The target is the SpoIIAA-like protein from Desulfobaculum bizertense.

Target sequence: MIERIVLPQNSEALAFRICEKVTKEEYLDVVRPAAEEAFSGDKKIPLFIEVEPGTSFEVAALFEDSFVALKFHGKISRAAFVADEAWIKNTVSVVKTVLRIDAQTFPHEQRLDAIQWVTQ

Starting minibinder sequence: QEKKLYYAFVLAFGSPKMSKAIDIFEEMEEEEEEDEEVEEEAKELYREAFEEGMEEAEEILSQ

Here is the predicted structure of the unmutated complex.
């Protein structure tokens, strides 16, 4: 499930909470419309993604969600990932380096730190 | 399979097809032009890079 959320103290951030199972339909219904709206202006936008422990991903969903990062990489000011799983941290490290995005991964214990960091 | 996904991302994002897809989007942004056919070309390169990365990751992990 992908749910669009609103961060405290920053209504301009594009933010999602991800849990249970992520499907291609959720990209089409939730992520793509939100990204096209948020990145339609001239300003760079903070991106905040919280992945709950035990979330499973369809391969097609990962393909479509990471394509958003490719398409809009020049319009992301910072990206914060709240996640505890090592493979997510390692994947984020690769993608941020290739796309030159200012991105950081935070454990769930540091969720508030992630929100503060991404909105600076 | 988390390990397969990680390897697929490493292989895809290190590929020449991914570099070309990135260049296409950067050129579109620099010229301030949107072209659906050009965007679809970039997405196809991205798809090919990712699919090839998945195949190579599967081969690596099956040994």
């Amino acid at each position: 499930m992908i749910e669009r959320i609103v961060l405290p103290q920053n209504s301009e951030a594009l933010a999602f909470r991800i849990c249970e199972k992520v499907t291609k339909e959720e990209y089409l219904d939730v992520v793509r419309p939100a990204a096209e709206e948020a990145f339609s202006g001239d300003k760079k936008i903070p991106l905040f993604i919280e992945v709950e422990p035990g979330t499973s991903f369809e391969v097609a969903a990962l393909f479509e969600d990471s394509f958003v990062a490719l398409k809009f990489h020049g319009k992301i000011s910072r990206a914060a990932f709240v996640a505890d799983e090592a493979w997510i941290k390692n994947t984020v490290s690769v993608v941020k380096t290739v796309l030159r995005i200012d991105a950081q991964t935070f454990p769930h214990e540091q969720r508030l730190d992630a929100i503060q960091w991404v909105t600076q | 399979q988390e390990k397969k996904l990680y390897y697929a991302f490493v292989l895809a994002f290190g590929s020449p097809k991914m570099s070309k897809a990135i260049d296409i989007f950067e050129e579109m942004e620099e010229e301030e032009e949107e072209d659906e056919e050009v965007e679809e070309e970039a997405k196809e390169l991205y798809r090919e890079a990712f699919e090839e990365g998945m195949e190579e990751a599967e081969e690596i992990l099956s040994q």

All structures here were computed, and every effect on binding is a prediction drawn from the modelled interface, not a measurement.

The first design made three edits to the binder: E26D, K43E and Y46H. E26 had touched target H73 and formed a salt bridge with R100, while K43 had paired with target E64 and lain against F63 and F67. Y46 had contacted target F63, S66, F67 and L70. The predicted binding call was a gain, and all three edits were carried forward. D26 kept a hydrogen bond to H73, E43 touched only F67, and H46 retained the tyrosine's partners. Both salt bridges were gone, suggesting that neither was essential.

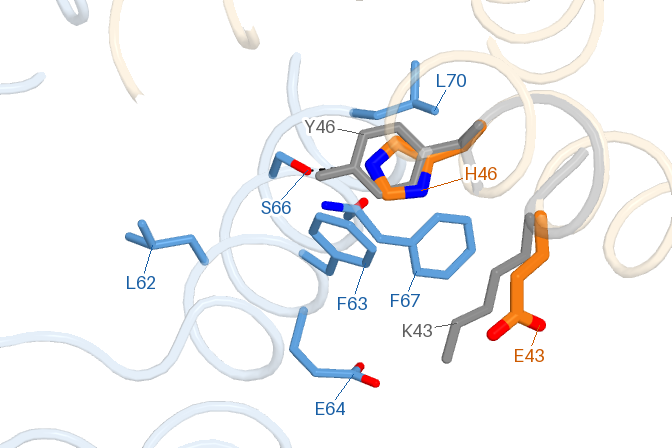
Y46H and K43E near target F63, E64, S66 and F67, with old side chains gray, new ones orange and target residues blue. In every panel, a dashed line is a polar contact in that particular model; only those that persist from model to model count as bonds in the text.

Next came E2F, L5E and F13I. E2 had rested on target W87, L5 on L62 and W87, and F13 on S66, V95, V98 and L99. Relative to the best design so far, the modelled association weakened greatly, and no reliable pose emerged. Placing a charge among nonpolar residues and shrinking a well-surrounded ring were both plausible causes.

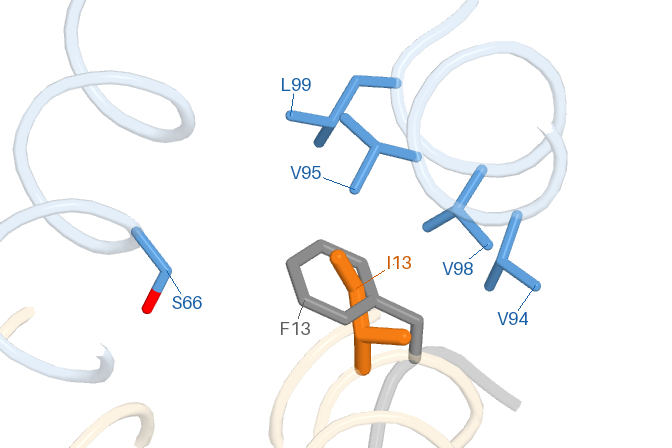
F13I beside target V95, V98 and L99.

F25Y added a hydroxyl to a ring that lay against target F67, L70 and K71. Under this edit, predicted binding was far worse. The binder could not be placed with confidence, so no contacts explained why so small a change mattered in this sequence.

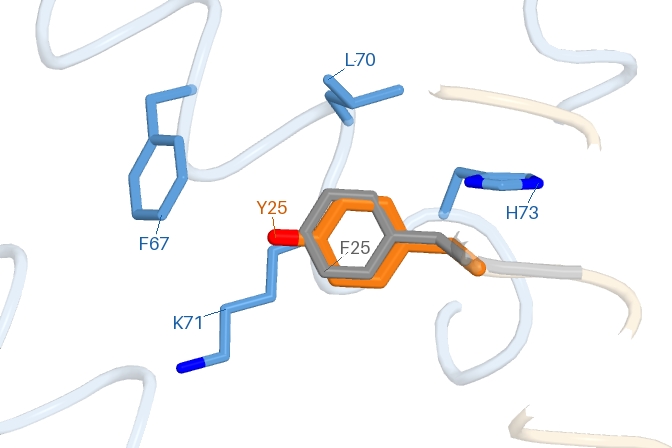
F25Y beside target F67, L70 and K71.

L5N replaced the leucine touching target L62 and W87. Given this edit, expected binding was greatly diminished. N5 hydrogen-bonded to the backbone of target F57 and still touched L62, but lost W87. The new bond apparently could not repay the loss of nonpolar surface.

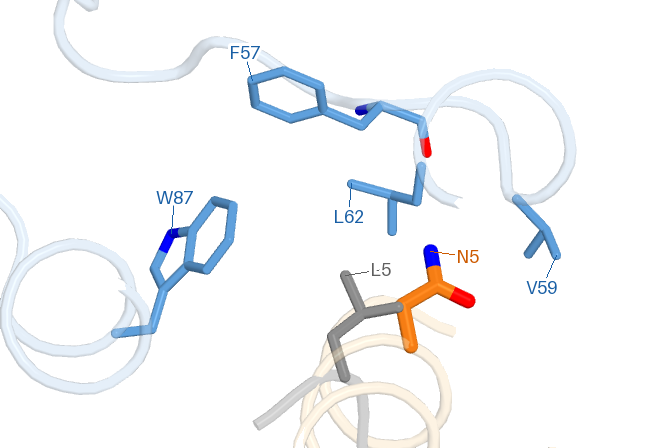
L5N among target F57, L62 and W87.

L5D put an aspartate in place of the same leucine, beside target L62 and W87. Predicted binding deteriorated sharply, leaving no trustworthy pose. A short, charged side chain probably covered this hydrophobic patch poorly and was costly to strip of water.

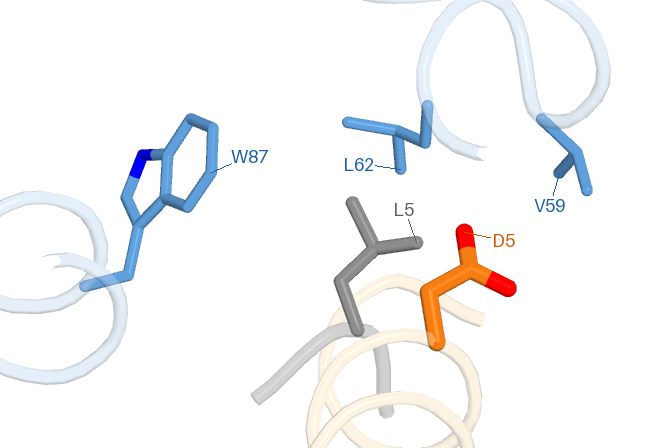
L5D near target V59, L62 and W87.

M54N changed a methionine that rested on target V59 and F63. The computed call was a large loss, and the binder's placement was uncertain. Asparagine is shorter, more polar and less favorable to helices, any of which might have mattered.

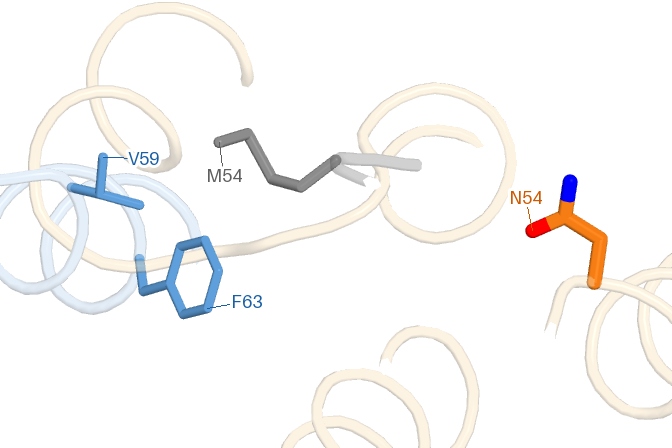
M54N, overlaid on the earlier design's pose, near target V59 and F63.

The following design combined I22M, E43I and F50Y. I22 had touched target L70 and L99, E43 had touched F67, and F50 had touched F63 and S66. Relative to the best design so far, the predicted association was much weaker. Without a dependable pose, the loss could not be traced to one edit.

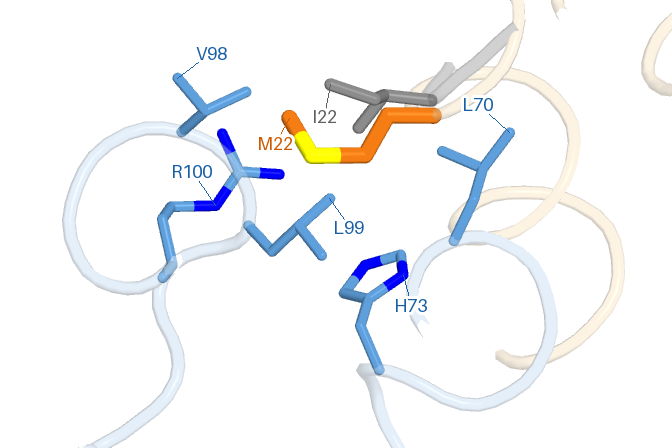
I22M near target L70 and L99.

H46L and M54E came together. H46 had lain against target F63, S66, F67 and L70, hydrogen-bonding to S66 and the F67 backbone, and M54 had touched V59 and F63. Under these edits, modelled binding was worse. L46 lost L70 and the hydrogen bonds, while E54 kept only V59. Either change could have loosened the binder's third helix from the target.

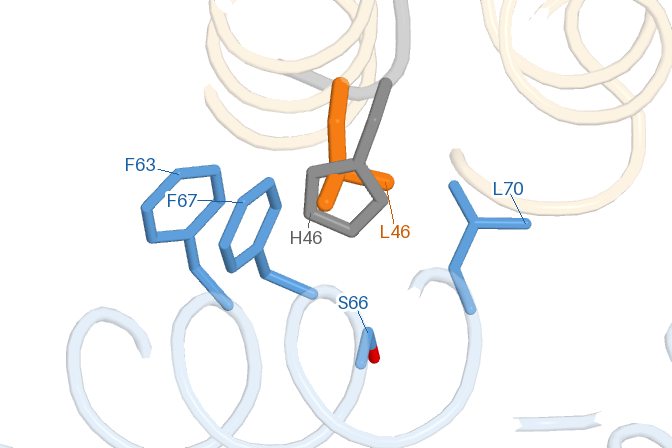
H46L among target F63, S66, F67 and L70.

E29L replaced a glutamate that touched target G74. Given this edit, expected binding was essentially unaltered, and it was not kept. L29 reached target K75 as well, but a glycine and a lysine probably offered leucine little hydrophobic surface to bury.

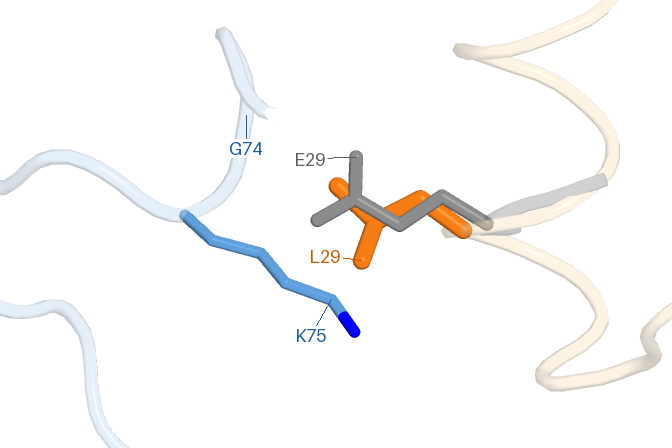
E29L beside target G74 and K75.

E2P, Y6F and F25Y were then tried together. E2 had touched target W87, Y6 had touched N90, T91 and V94, and F25 had touched F67, L70 and K71. Predicted binding deteriorated greatly, with no convincing pose. F25Y alone had done the same in this background, so little could be learned about the other two edits.

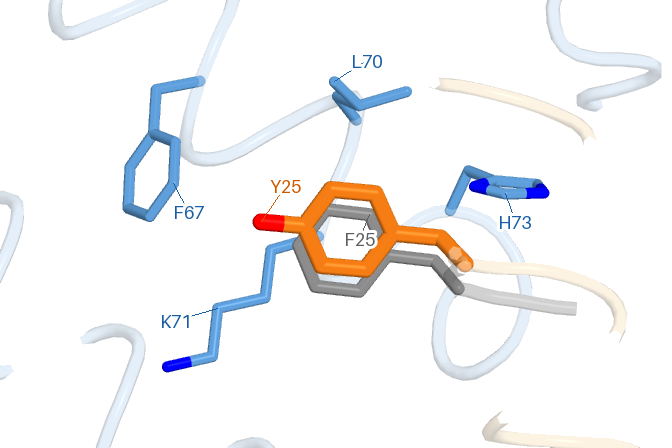
F25Y near target F67, L70, K71 and H73.

Another design made I22V, E39R and F50Y. I22 had contacted target L70 and L99, E39 had formed a salt bridge with K71, and F50 had contacted F63 and S66. The predicted call was a large loss, and the pose was unresolved. Arginine might have repelled K71, and valine might have left a gap. F50Y had now appeared in two poor designs, though never alone.

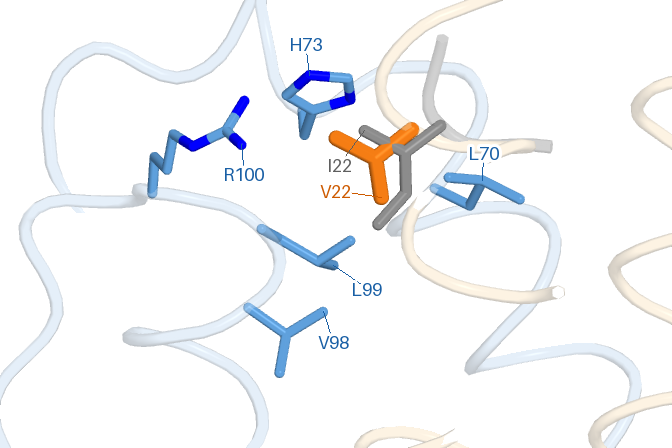
I22V near target L70 and L99.

E2K, I22F and D26E followed. E2 had sat on target W87 near the like-charged E85, I22 had touched L70 and L99, and D26 had hydrogen-bonded to H73. Relative to the best design so far, the computed association weakened. K2 gained a salt bridge with target E85 and F22 added H73 and R100, but E26 only grazed H73. The lost hydrogen bond or the bulkier ring may have outweighed the new contacts.

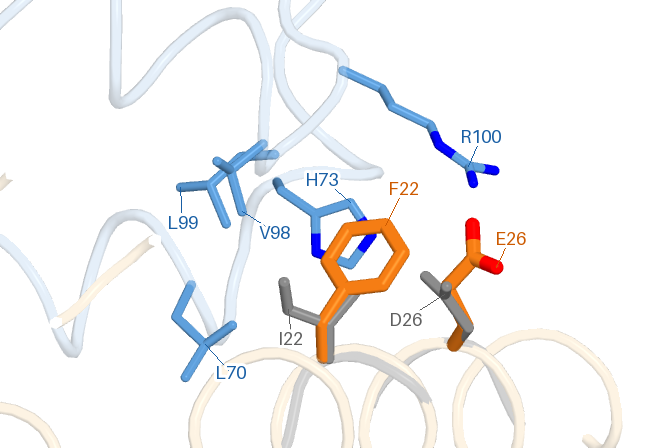
I22F and D26E near target L70, H73, L99 and R100.

H46F replaced the histidine that contacted target F63, S66, F67 and L70. Under this edit, predicted binding was worse. F46 touched the same residues but could not hydrogen-bond to S66 or the F67 backbone, and binder F13 and F50 lost touch with S66. This single edit suggested that the position needed a polar group as well as a ring.

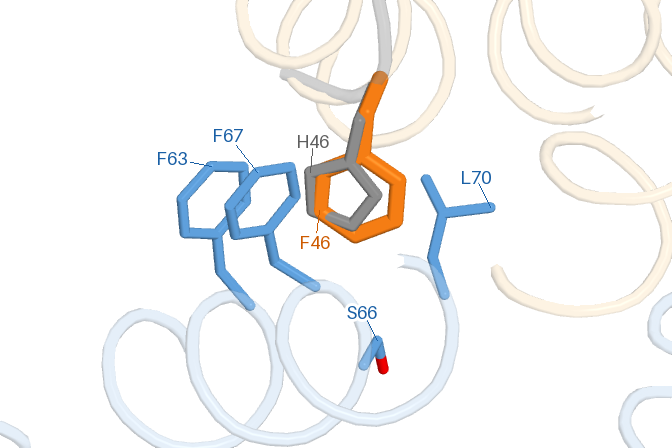
H46F among target F63, S66, F67 and L70.

The next design combined F9Y, A12L and F25Y. F9 had touched target T91 and V95, A12 had no steady contact, and F25 had touched F67, L70 and K71. Given these edits, expected binding was improved, and all three were carried forward. Y9 added target L62 and a hydrogen bond to D65, L12 brushed S66, and Y25 lost F67. Binder M18 and A21 now reached target L70. No edit could be credited alone, but the cost of F25Y evidently depended on the surrounding sequence, perhaps through a shift in helix packing.

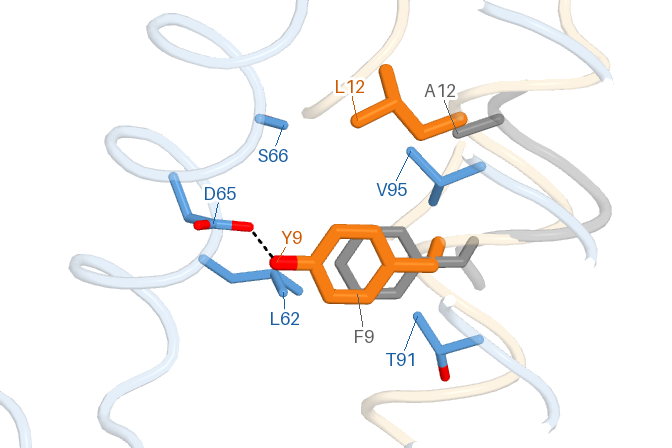
F9Y and A12L near target L62, D65, S66 and T91.

E2P and M54L were paired next. E2 had lain on target W87 close to E85, and M54 now touched only V59. Predicted binding improved, and both edits were kept. P2 stayed on W87, and L54 stayed on V59. Proline removed a likely repulsion with E85 and is readily tolerated at the start of a helix, while leucine offered a less flexible nonpolar contact. Either could have helped.

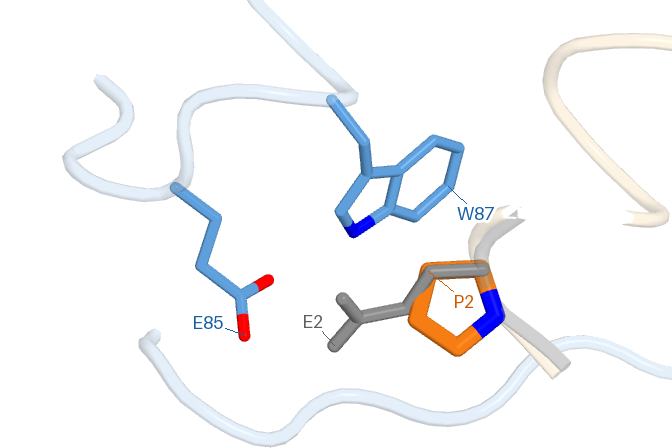
E2P beside target E85 and W87.

P2A, Y9H and A21R came next. P2 had touched target W87, Y9 had touched L62 and T91 and hydrogen-bonded to D65, and A21 had touched L70. The computed call was a large loss, with no credible pose. A long, charged arginine beside L70 was one suspect, and reduced nonpolar surface at binder positions 2 and 9 was another.

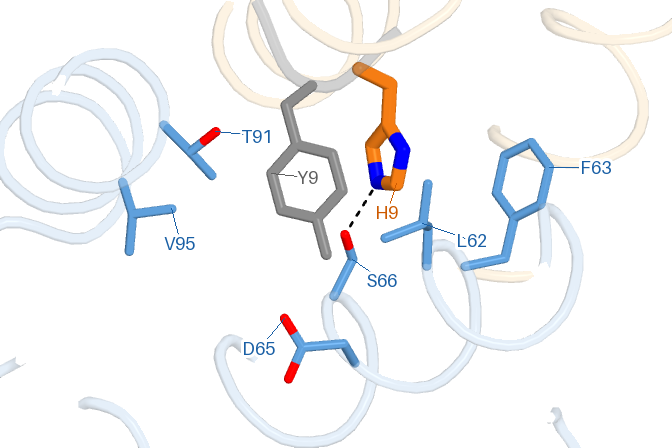
Y9H near target L62, D65 and T91.

H46E changed the histidine lying against target F63, F67 and L70 and hydrogen-bonding to S66. Relative to the best design so far, the predicted association weakened greatly, and no firm placement was found. Glutamate can accept hydrogen bonds, but it lacks a ring and probably buried a charge among nonpolar neighbors.

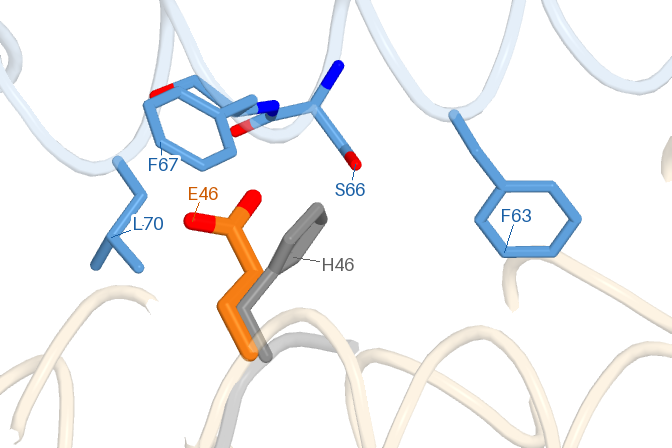
H46E among target F63, S66, F67 and L70.

K4L and Y9F were tried together. K4 had only skimmed target V59, and Y9 had contacted L62 and T91 and hydrogen-bonded to D65. Under these edits, modelled binding was about the same, and neither was kept. L4 remained at the fringe, while F9 lost the hydrogen bond but added target S66 and V95. The bond to D65 thus seemed dispensable, perhaps offset by the added packing.

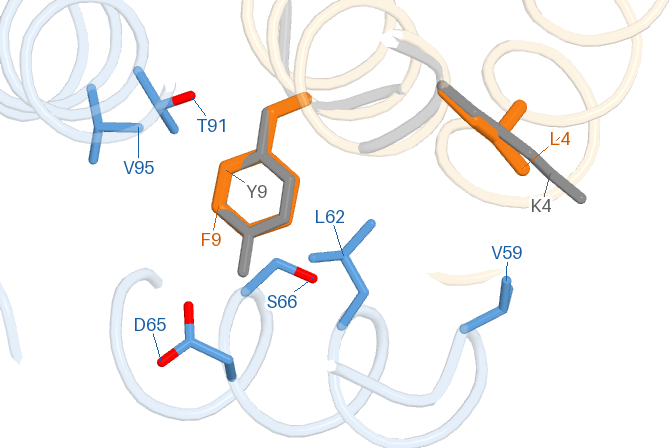
Y9F and K4L near target V59, L62, D65 and V95.

L5Y replaced the leucine that now touched target F57, L62 and W87. Given this edit, expected binding was improved, and it was kept. Y5 held all those contacts and hydrogen-bonded to the F57 backbone. Asparagine had also bonded to that backbone but lost W87, so tyrosine's likely advantage was making the bond while still covering the hydrophobic patch.

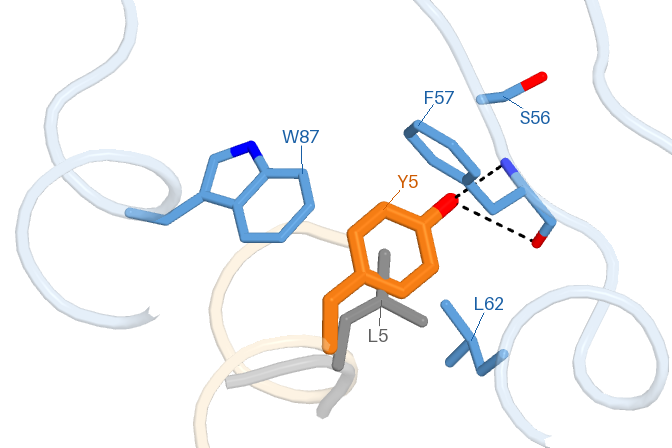
L5Y among target F57, L62 and W87.

That design was the best overall, with a confidently modelled interface and far better predicted binding than the start. It carried E2P, L5Y, F9Y, A12L, F25Y, D26 from E26D, K43E, Y46H and M54L.

Final sequence: QPKKYYYAYVLLFGSPKMSKAIDIYDEMEEEEEEDEEVEEEAEELHREAFEEGLEEAEEILSQ

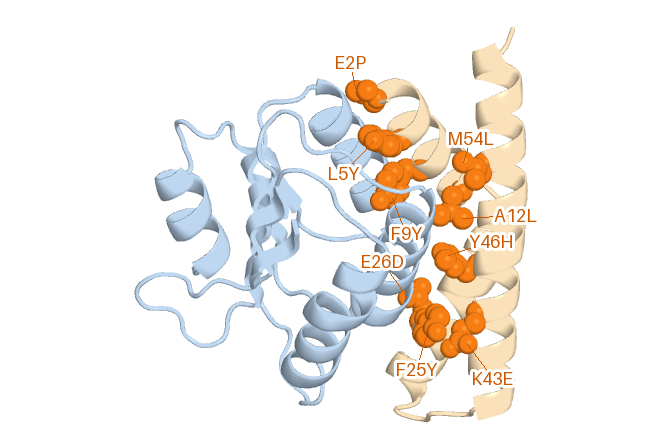
The final complex, with the target pale blue, the binder pale orange and side chains that differ from the start as orange spheres.

Against this target, the predictions favor broad nonpolar coverage with a few well-placed hydrogen bonds. The clearest preferences are at binder position 5, for tyrosine against target F57, L62 and W87, and at position 46, for histidine against F63, F67 and L70 with a bond to S66. Position 9 appears to accept tyrosine or phenylalanine, and position 54 suits leucine or methionine beside target V59. Binder F13, I22 and F50 cover further hydrophobic surface and are safest retained, although they were changed only alongside other edits. Proline at position 2 and aspartate at 26 belong to the favored combination without having been tested alone.

The predictions disfavor small polar or acidic residues at binder positions 5 and 54, and a purely nonpolar or acidic residue at 46. They show no benefit from added hydrophobicity at the fringe, at positions 4 and 29, and an extra salt bridge does not guarantee a gain. Tyrosine at 25 calls for caution, since it was favored only in designs that also carried Y9 and L12.